# Reading the interface between a minibinder and a Fic family protein

The target is a Fic family protein from Bacteroidales.

Target sequence: MKLILAIGVVEMSVKEMLTALELKERKSFISLYLNPAINEGYVSMLYSDSPRHPHQKYLLTIKGLAVYNEFKEMEK

Starting binder sequence: SLSLSEKKEHSLKFVKKYLEKQGEEFVKRILLAVTGVKPDDPDAALDSYTDAQWNKLGDDVKEFEDVVKNQ

Structure prediction before any mutation:
Amino acid sequence: MKLILAIGVVEMSVKEMLTALELKERKSFISLYLNPAINEGYVSMLYSDSPRHPHQKYLLTIKGLAVYNEFKEMEK
Amino acid sequence: SLSLSEKKEHSLKFVKKYLEKQGEEFVKRILLAVTGVKPDDPDAALDSYTDAQWNKLGDDVKEFEDVVKNQ
């Protein structure tokens, strides 16, 4: 939920996501938030052909953007 | 299933709607999924779309709308 709002329409590194969410622990973030979001189809890698890309970024999928839109509509 | 012409018309309505509702960056992010790059100008990019790109966008728009409908 919070992760989708944090990413929005931007491509983010893990560090950028940690900063946006005010989190410190990289490993727990990946296991508890990032990987579940990828597995559920809300987030994908920018460089999907290179999962260990040194400049990897993450972005919302079409499904993730639809959920993001719903949250933005609720703020009105 | 919708014809390509119907997908194009629907997708153009979608783009116009979400340019107003969410802004240009949101729409560019949608279009990134079709071509692999964010366009500088959504309208100019759409003018150059091939049939395959229109078909892909139409499918993505349907996916988006199905998710919204189920919220």

Every structure and effect here comes from a computer model's assessment of the interface, not from measurement.

## 1. Y18N

Tyr18, in the binder's first helix, rests against target Asn69. Replacing it with asparagine is expected to reduce affinity. The shorter side chain makes no lasting contact, and binder Lys21 loses its salt bridge to target Glu73. Binder Phe26 and Ile30 also leave target Leu65, so the ring may help seat its neighbors.

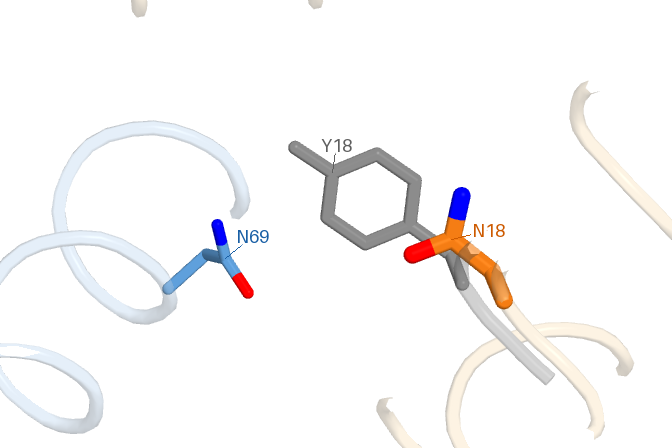
Y18N beside target Asn69, with the old side chain gray, the new one orange and the target's residues blue. Each close-up shows one of several predicted models, with close polar atoms joined by dashes; the text goes by what most predictions agree on, which may be fewer bonds.

## 2. D60N and V67T

Both replacements lie in binder helix 4, where Asp60 touches target Ile62 and Val67 meets target Lys63 and Ala66. Predicted affinity hardly moves, and the starting design remains the baseline. The new residues keep the same partners, probably because each resembles its predecessor in shape, and binder Ala33 settles against target Ile62.

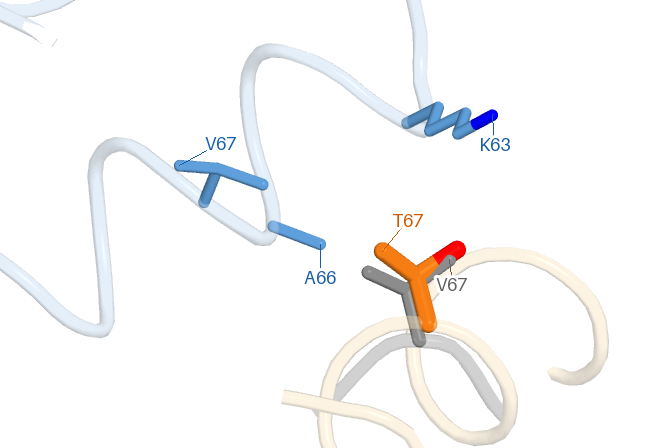
Binder replacement V67T with target Lys63, Ala66 and Val67.

## 3. F26M

Methionine replaces Phe26 in binder helix 2, whose ring spans target Val9, Leu65, Tyr68 and Asn69. This is computed to be unfavorable. Met26 retains only Tyr68 and Asn69, while binder Gln22 and Lys38 lose polar links to target Asn69 and Glu11, respectively. A slender, flexible chain seems to cover this patch less well than a ring.

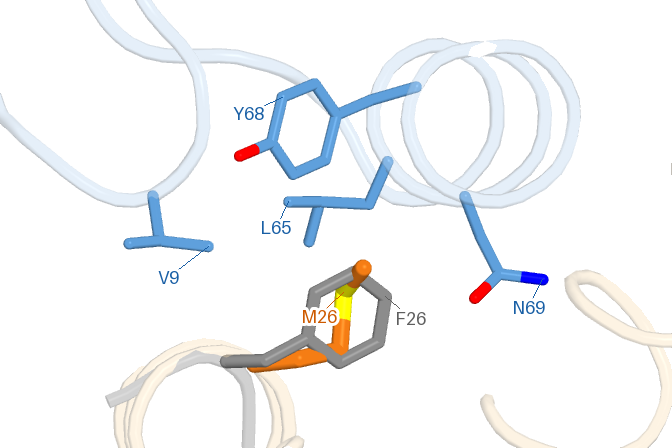
F26M among target Val9, Leu65, Tyr68 and Asn69.

## 4. D60K

This candidate reverses the charge of binder Asp60, next to target Ile62. Expected affinity is essentially unchanged, so the baseline stays. Lys60 still touches Ile62, now joined by binder Ala33 and by binder Ile30, which leaves target Leu65. With aspartate, asparagine and lysine faring alike, charge appears to matter little here.

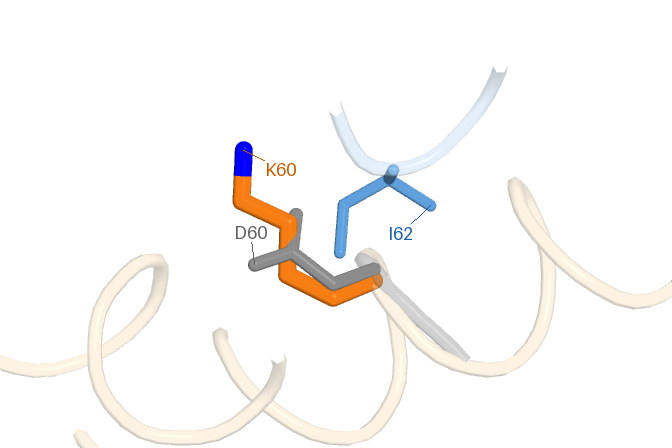
D60K next to target Ile62.

## 5. E25K, F26Y and Q71R

In binder helix 2, Glu25 grazes target Val9 and Phe26 covers the patch around target Leu65; the binder's terminal Gln71 leans on target Glu70. With all three replaced, predicted affinity falls. Lys25 engages Val9 more fully, but Arg71 only brushes the target. Tyr26 gains a hydrogen bond to the Leu65 backbone and loses target Asn69. The losses may outweigh the gains, though no replacement can be singled out.

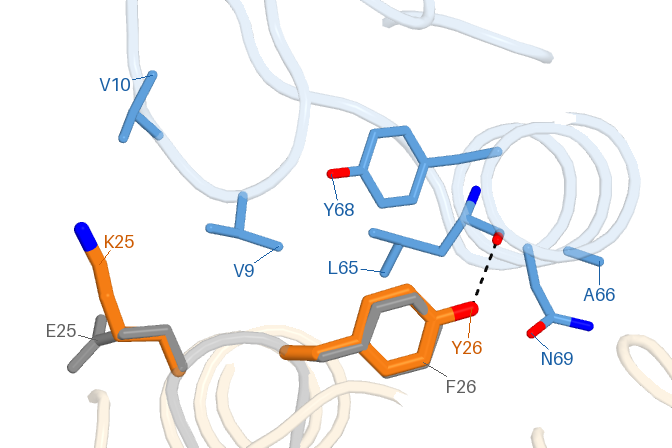
F26Y and E25K with target Val9, Leu65, Tyr68 and Asn69.

## 6. L32K, A33L and P42I

In binder helix 2, Leu32 just reaches target Glu11 and Leu59, and Ala33 skims target Ile62. Pro42, in helix 3, has no persistent target partner. Together the replacements are expected to enhance affinity, and this candidate becomes the baseline.

Lys32 forms a salt bridge with Glu11, which binder Lys38 gives up, and lies against Leu59. Leu33 meets Ile62, as does binder Ile30, which leaves target Leu65. Ile42 remains unengaged. Charge pairing and fuller hydrophobic cover are plausible reasons, but the credit belongs to the set.

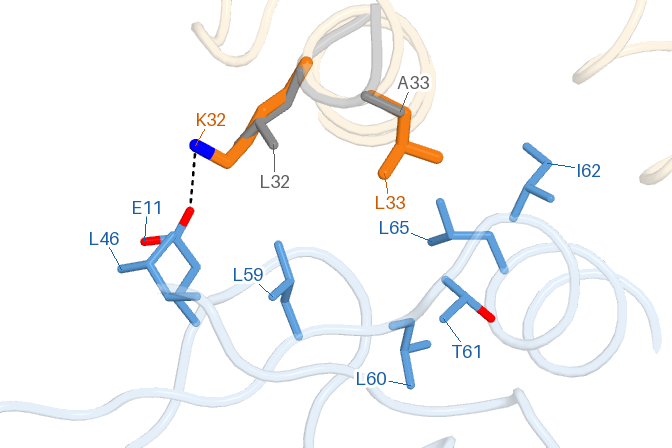
L32K and A33L with target Glu11, Leu59, Ile62 and their neighbors.

## 7. R29L

Arg29, in binder helix 2, contacts target Val9, Leu59 and Leu65 and hydrogen-bonds to the backbone of target Leu60. Leucine leaves predicted affinity about level and is not kept. It holds only Val9 and Leu65, while binder Glu25 and Leu33 pick up target Val9 and Thr61, respectively. The backbone hydrogen bond therefore looks dispensable.

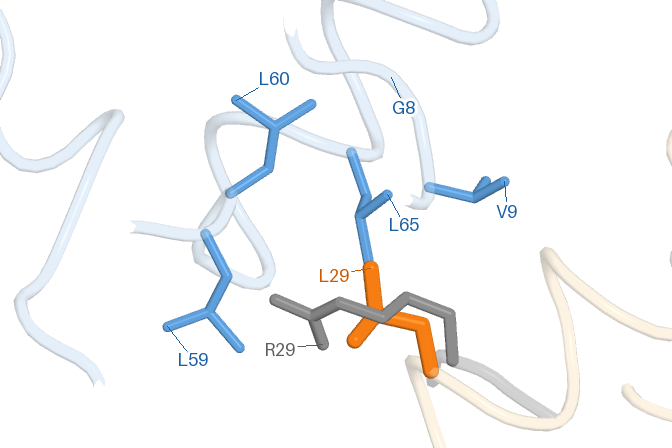
R29L near target Val9, Leu59, Leu60 and Leu65.

## 8. V68K

Lysine replaces Val68 of binder helix 4, which sits against target Glu70. The computed effect is unfavorable. Lys68 touches Glu70 without forming a salt bridge, a reminder that nearby opposite charges need not pair. The contacts do not explain the decline.

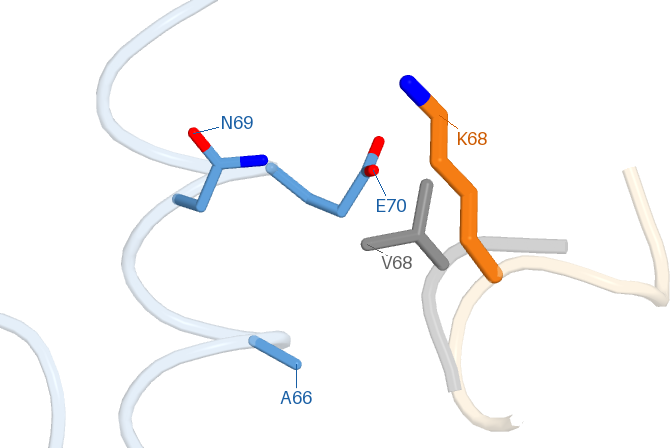
V68K with target Ala66, Asn69 and Glu70.

## 9. F64L

Phe64, in binder helix 4, lies across target Ile62, Leu65, Ala66 and Asn69. With leucine there, predicted affinity falls sharply. The model no longer places the binder with confidence, so new contacts cannot be read. The broad ring probably anchors the binder on this target helix in a way a smaller hydrophobic group cannot.

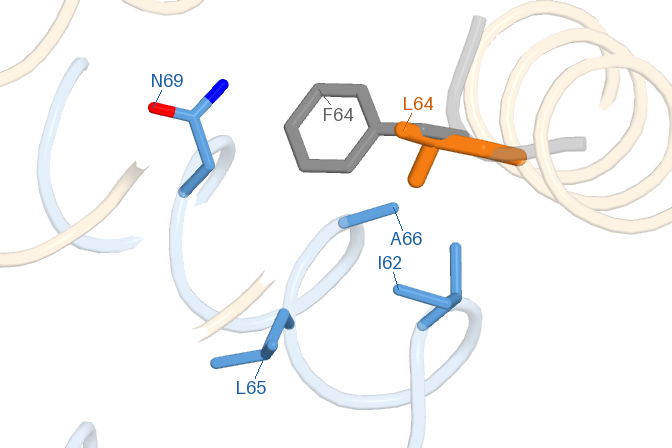
F64L with target Ile62, Leu65, Ala66 and Asn69.

## 10. F26I, L33V and E63V

Binder Phe26 now covers target Val9, Leu65 and Tyr68, while binder Leu33 and Glu63, the latter in helix 4, touch target Ile62. These replacements are expected to reduce affinity greatly. Both valines still reach Ile62, though binder Ile30 loses it, and Ile26 exchanges Leu65 and Tyr68 for target Asn69. Given F26M, the missing ring is a likely contributor, but three added β-branched residues could also strain the helices.

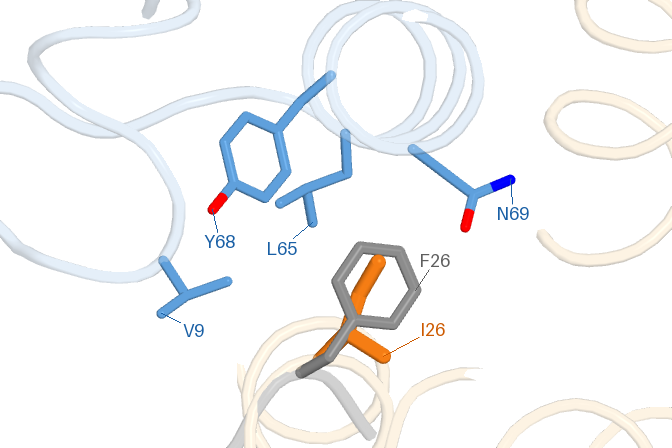
F26I with target Val9, Leu65, Tyr68 and Asn69.

## 11. Y18N, E63L and F64M

In the baseline, binder Tyr18 only grazes target Asn69, Glu63 meets target Ile62, and Phe64 spans the target helix from Ile62 to Asn69. The combination is computed to be unfavorable. Asn18 and Leu63 keep their predecessors' partners, but Met64 loses Asn69. Binder Lys21 loses its salt bridge, and binder Arg29 turns toward target Val9 and Glu11. A need for the ring at position 64 would fit, although this candidate does not isolate it.

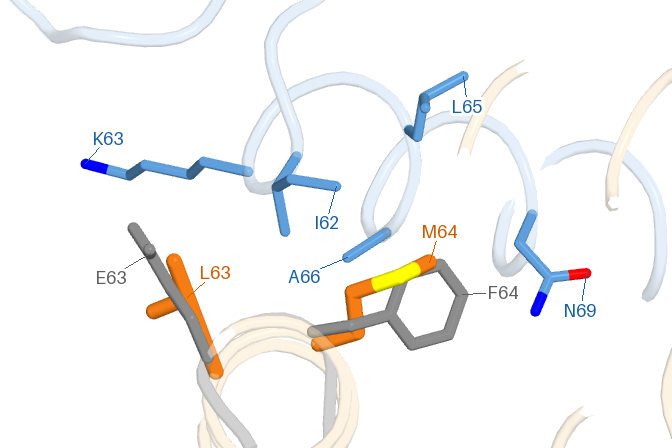
F64M and E63L against target Ile62, Lys63, Leu65, Ala66 and Asn69.

## 12. K21L and E63I

Lys21, in binder helix 1, pairs with target Glu73, and binder Glu63 adjoins target Ile62. Predicted affinity rises when both are replaced, giving a new baseline. Leu21 forfeits the salt bridge and merely brushes target Lys76, while Ile63 stays on Ile62. Binder Arg29 shifts from target Leu59 and Leu60 toward the target loop of Val9, Val10 and Glu11.

A nonpolar neighbor plausibly suits Ile62 better than a carboxylate. Still, valine and leucine at binder position 63 appear in unfavorable combinations, so any such benefit can be outweighed.

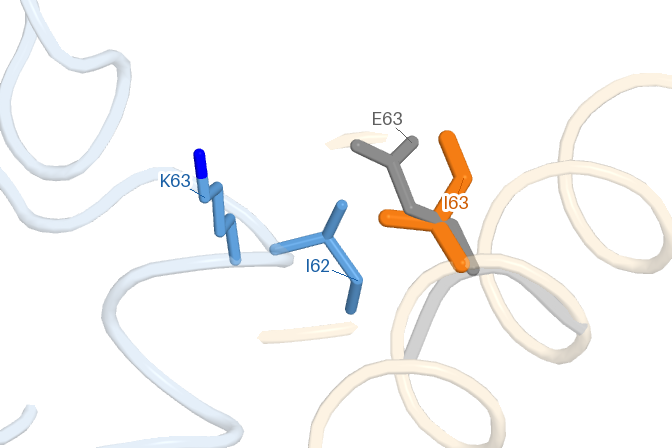
E63I beside target Ile62 and Lys63.

## 13. L21F and K32Q

Binder Leu21 lightly touches target Lys76, and binder Lys32 holds its salt bridge to target Glu11. Changing both is expected to reduce affinity. Phe21 engages no more than leucine does, and Gln32 offers Glu11 only a neutral hydrogen bond. Losing the charge pair is a likely cause, though the phenylalanine may contribute.

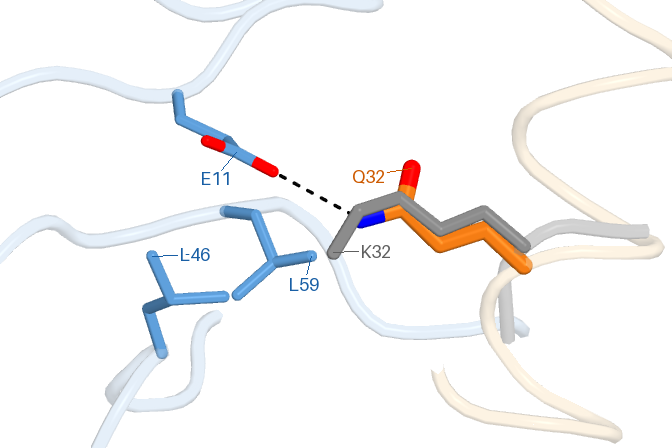
K32Q with target Glu11, Leu46 and Leu59.

## 14. K32R

Here binder Lys32, the partner of target Glu11, becomes arginine. Predicted affinity falls. Arg32 keeps the salt bridge and touches target Leu59, but binder Arg29 swings back toward target Leu59 and Leu60, giving up much of its hold on the target loop. Positive charge alone seems insufficient; the bulkier guanidinium group may displace its neighbor.

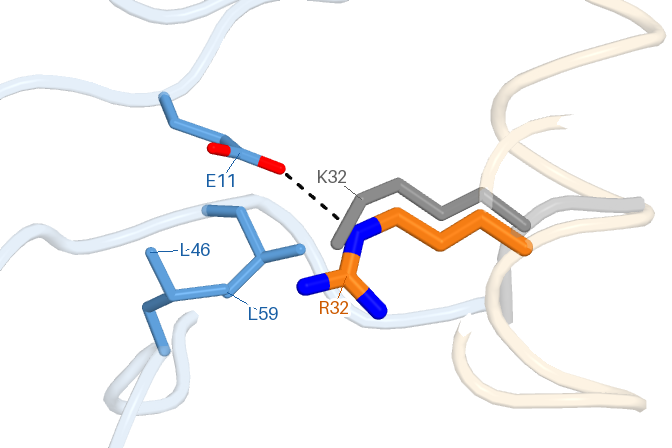
K32R with target Glu11, Leu46 and Leu59.

## 15. L21K, V37E and F64V

On the binder, Leu21 skims target Lys76, loop residue Val37 has no regular partner, and Phe64 covers target Ile62, Leu65, Ala66 and Asn69. This candidate is computed to be strongly unfavorable. Lys21 regains its salt bridge to target Glu73 and Glu37 stays unengaged, while Val64 loses Leu65 and Asn69. In light of F64L, removing the ring is the likeliest explanation.

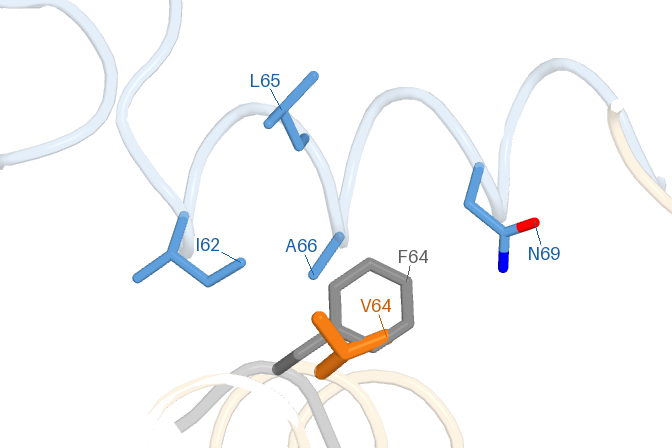
F64V with target Ile62, Leu65, Ala66 and Asn69.

## 16. R29Q

Binder Arg29 now lies along target Val9, Val10, Glu11 and Leu65, with a hydrogen bond to the Val9 backbone and a salt bridge to Glu11. Glutamine here is expected to enhance affinity and is carried forward.

Gln29 keeps Val9 and Leu65 and hydrogen-bonds to Glu11. Binder Lys32 nestles against target Glu11 and Leu59, and binder Gln22 adds a hydrogen bond to target Glu73. A smaller, neutral neighbor may let Lys32 settle while still offering Glu11 a polar partner, which leucine cannot do.

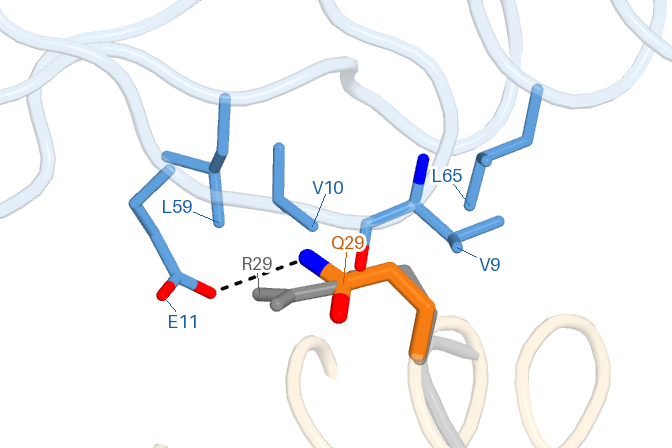
R29Q among target Val9, Val10, Glu11, Leu59 and Leu65.

## What this target wants from a binder

Candidate 16 is the best overall, carrying K21L, R29Q, L32K, A33L, P42I and E63I. Its interface is confidently modelled, and its predicted affinity is far above that of the start.

Final binder sequence: SLSLSEKKEHSLKFVKKYLELQGEEFVKQILKLVTGVKPDDIDAALDSYTDAQWNKLGDDVKIFEDVVKNQ

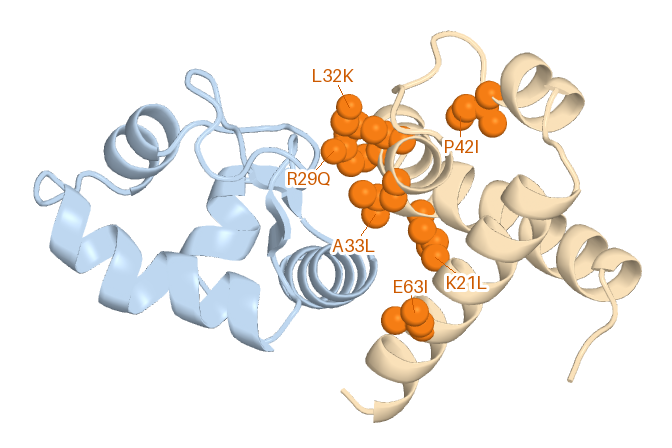
The final complex, with the target pale blue, the binder pale orange and side chains that differ from the start as orange spheres.

The predictions favor phenylalanine at binder positions 26 and 64, covering the target helix around Leu65 and Asn69. Every candidate that alters either ring fares worse. They also favor nonpolar cover for target Ile62, supplied by binder Ile30, Leu33 and Ile63, although the latter two enter only alongside other replacements.

Near target Glu11, the preferred binder pairing is lysine at 32 with a neutral, hydrogen-bonding glutamine at 29. Binder position 60 tolerates either charge, position 67 accepts threonine alongside D60N, and the salt bridge from position 21 appears expendable.

The predictions argue against shrinking either phenylalanine, against arginine at binder position 32 or lysine at 68, and against asparagine in place of binder Tyr18. In these candidates, an added polar contact never makes up for lost aromatic packing.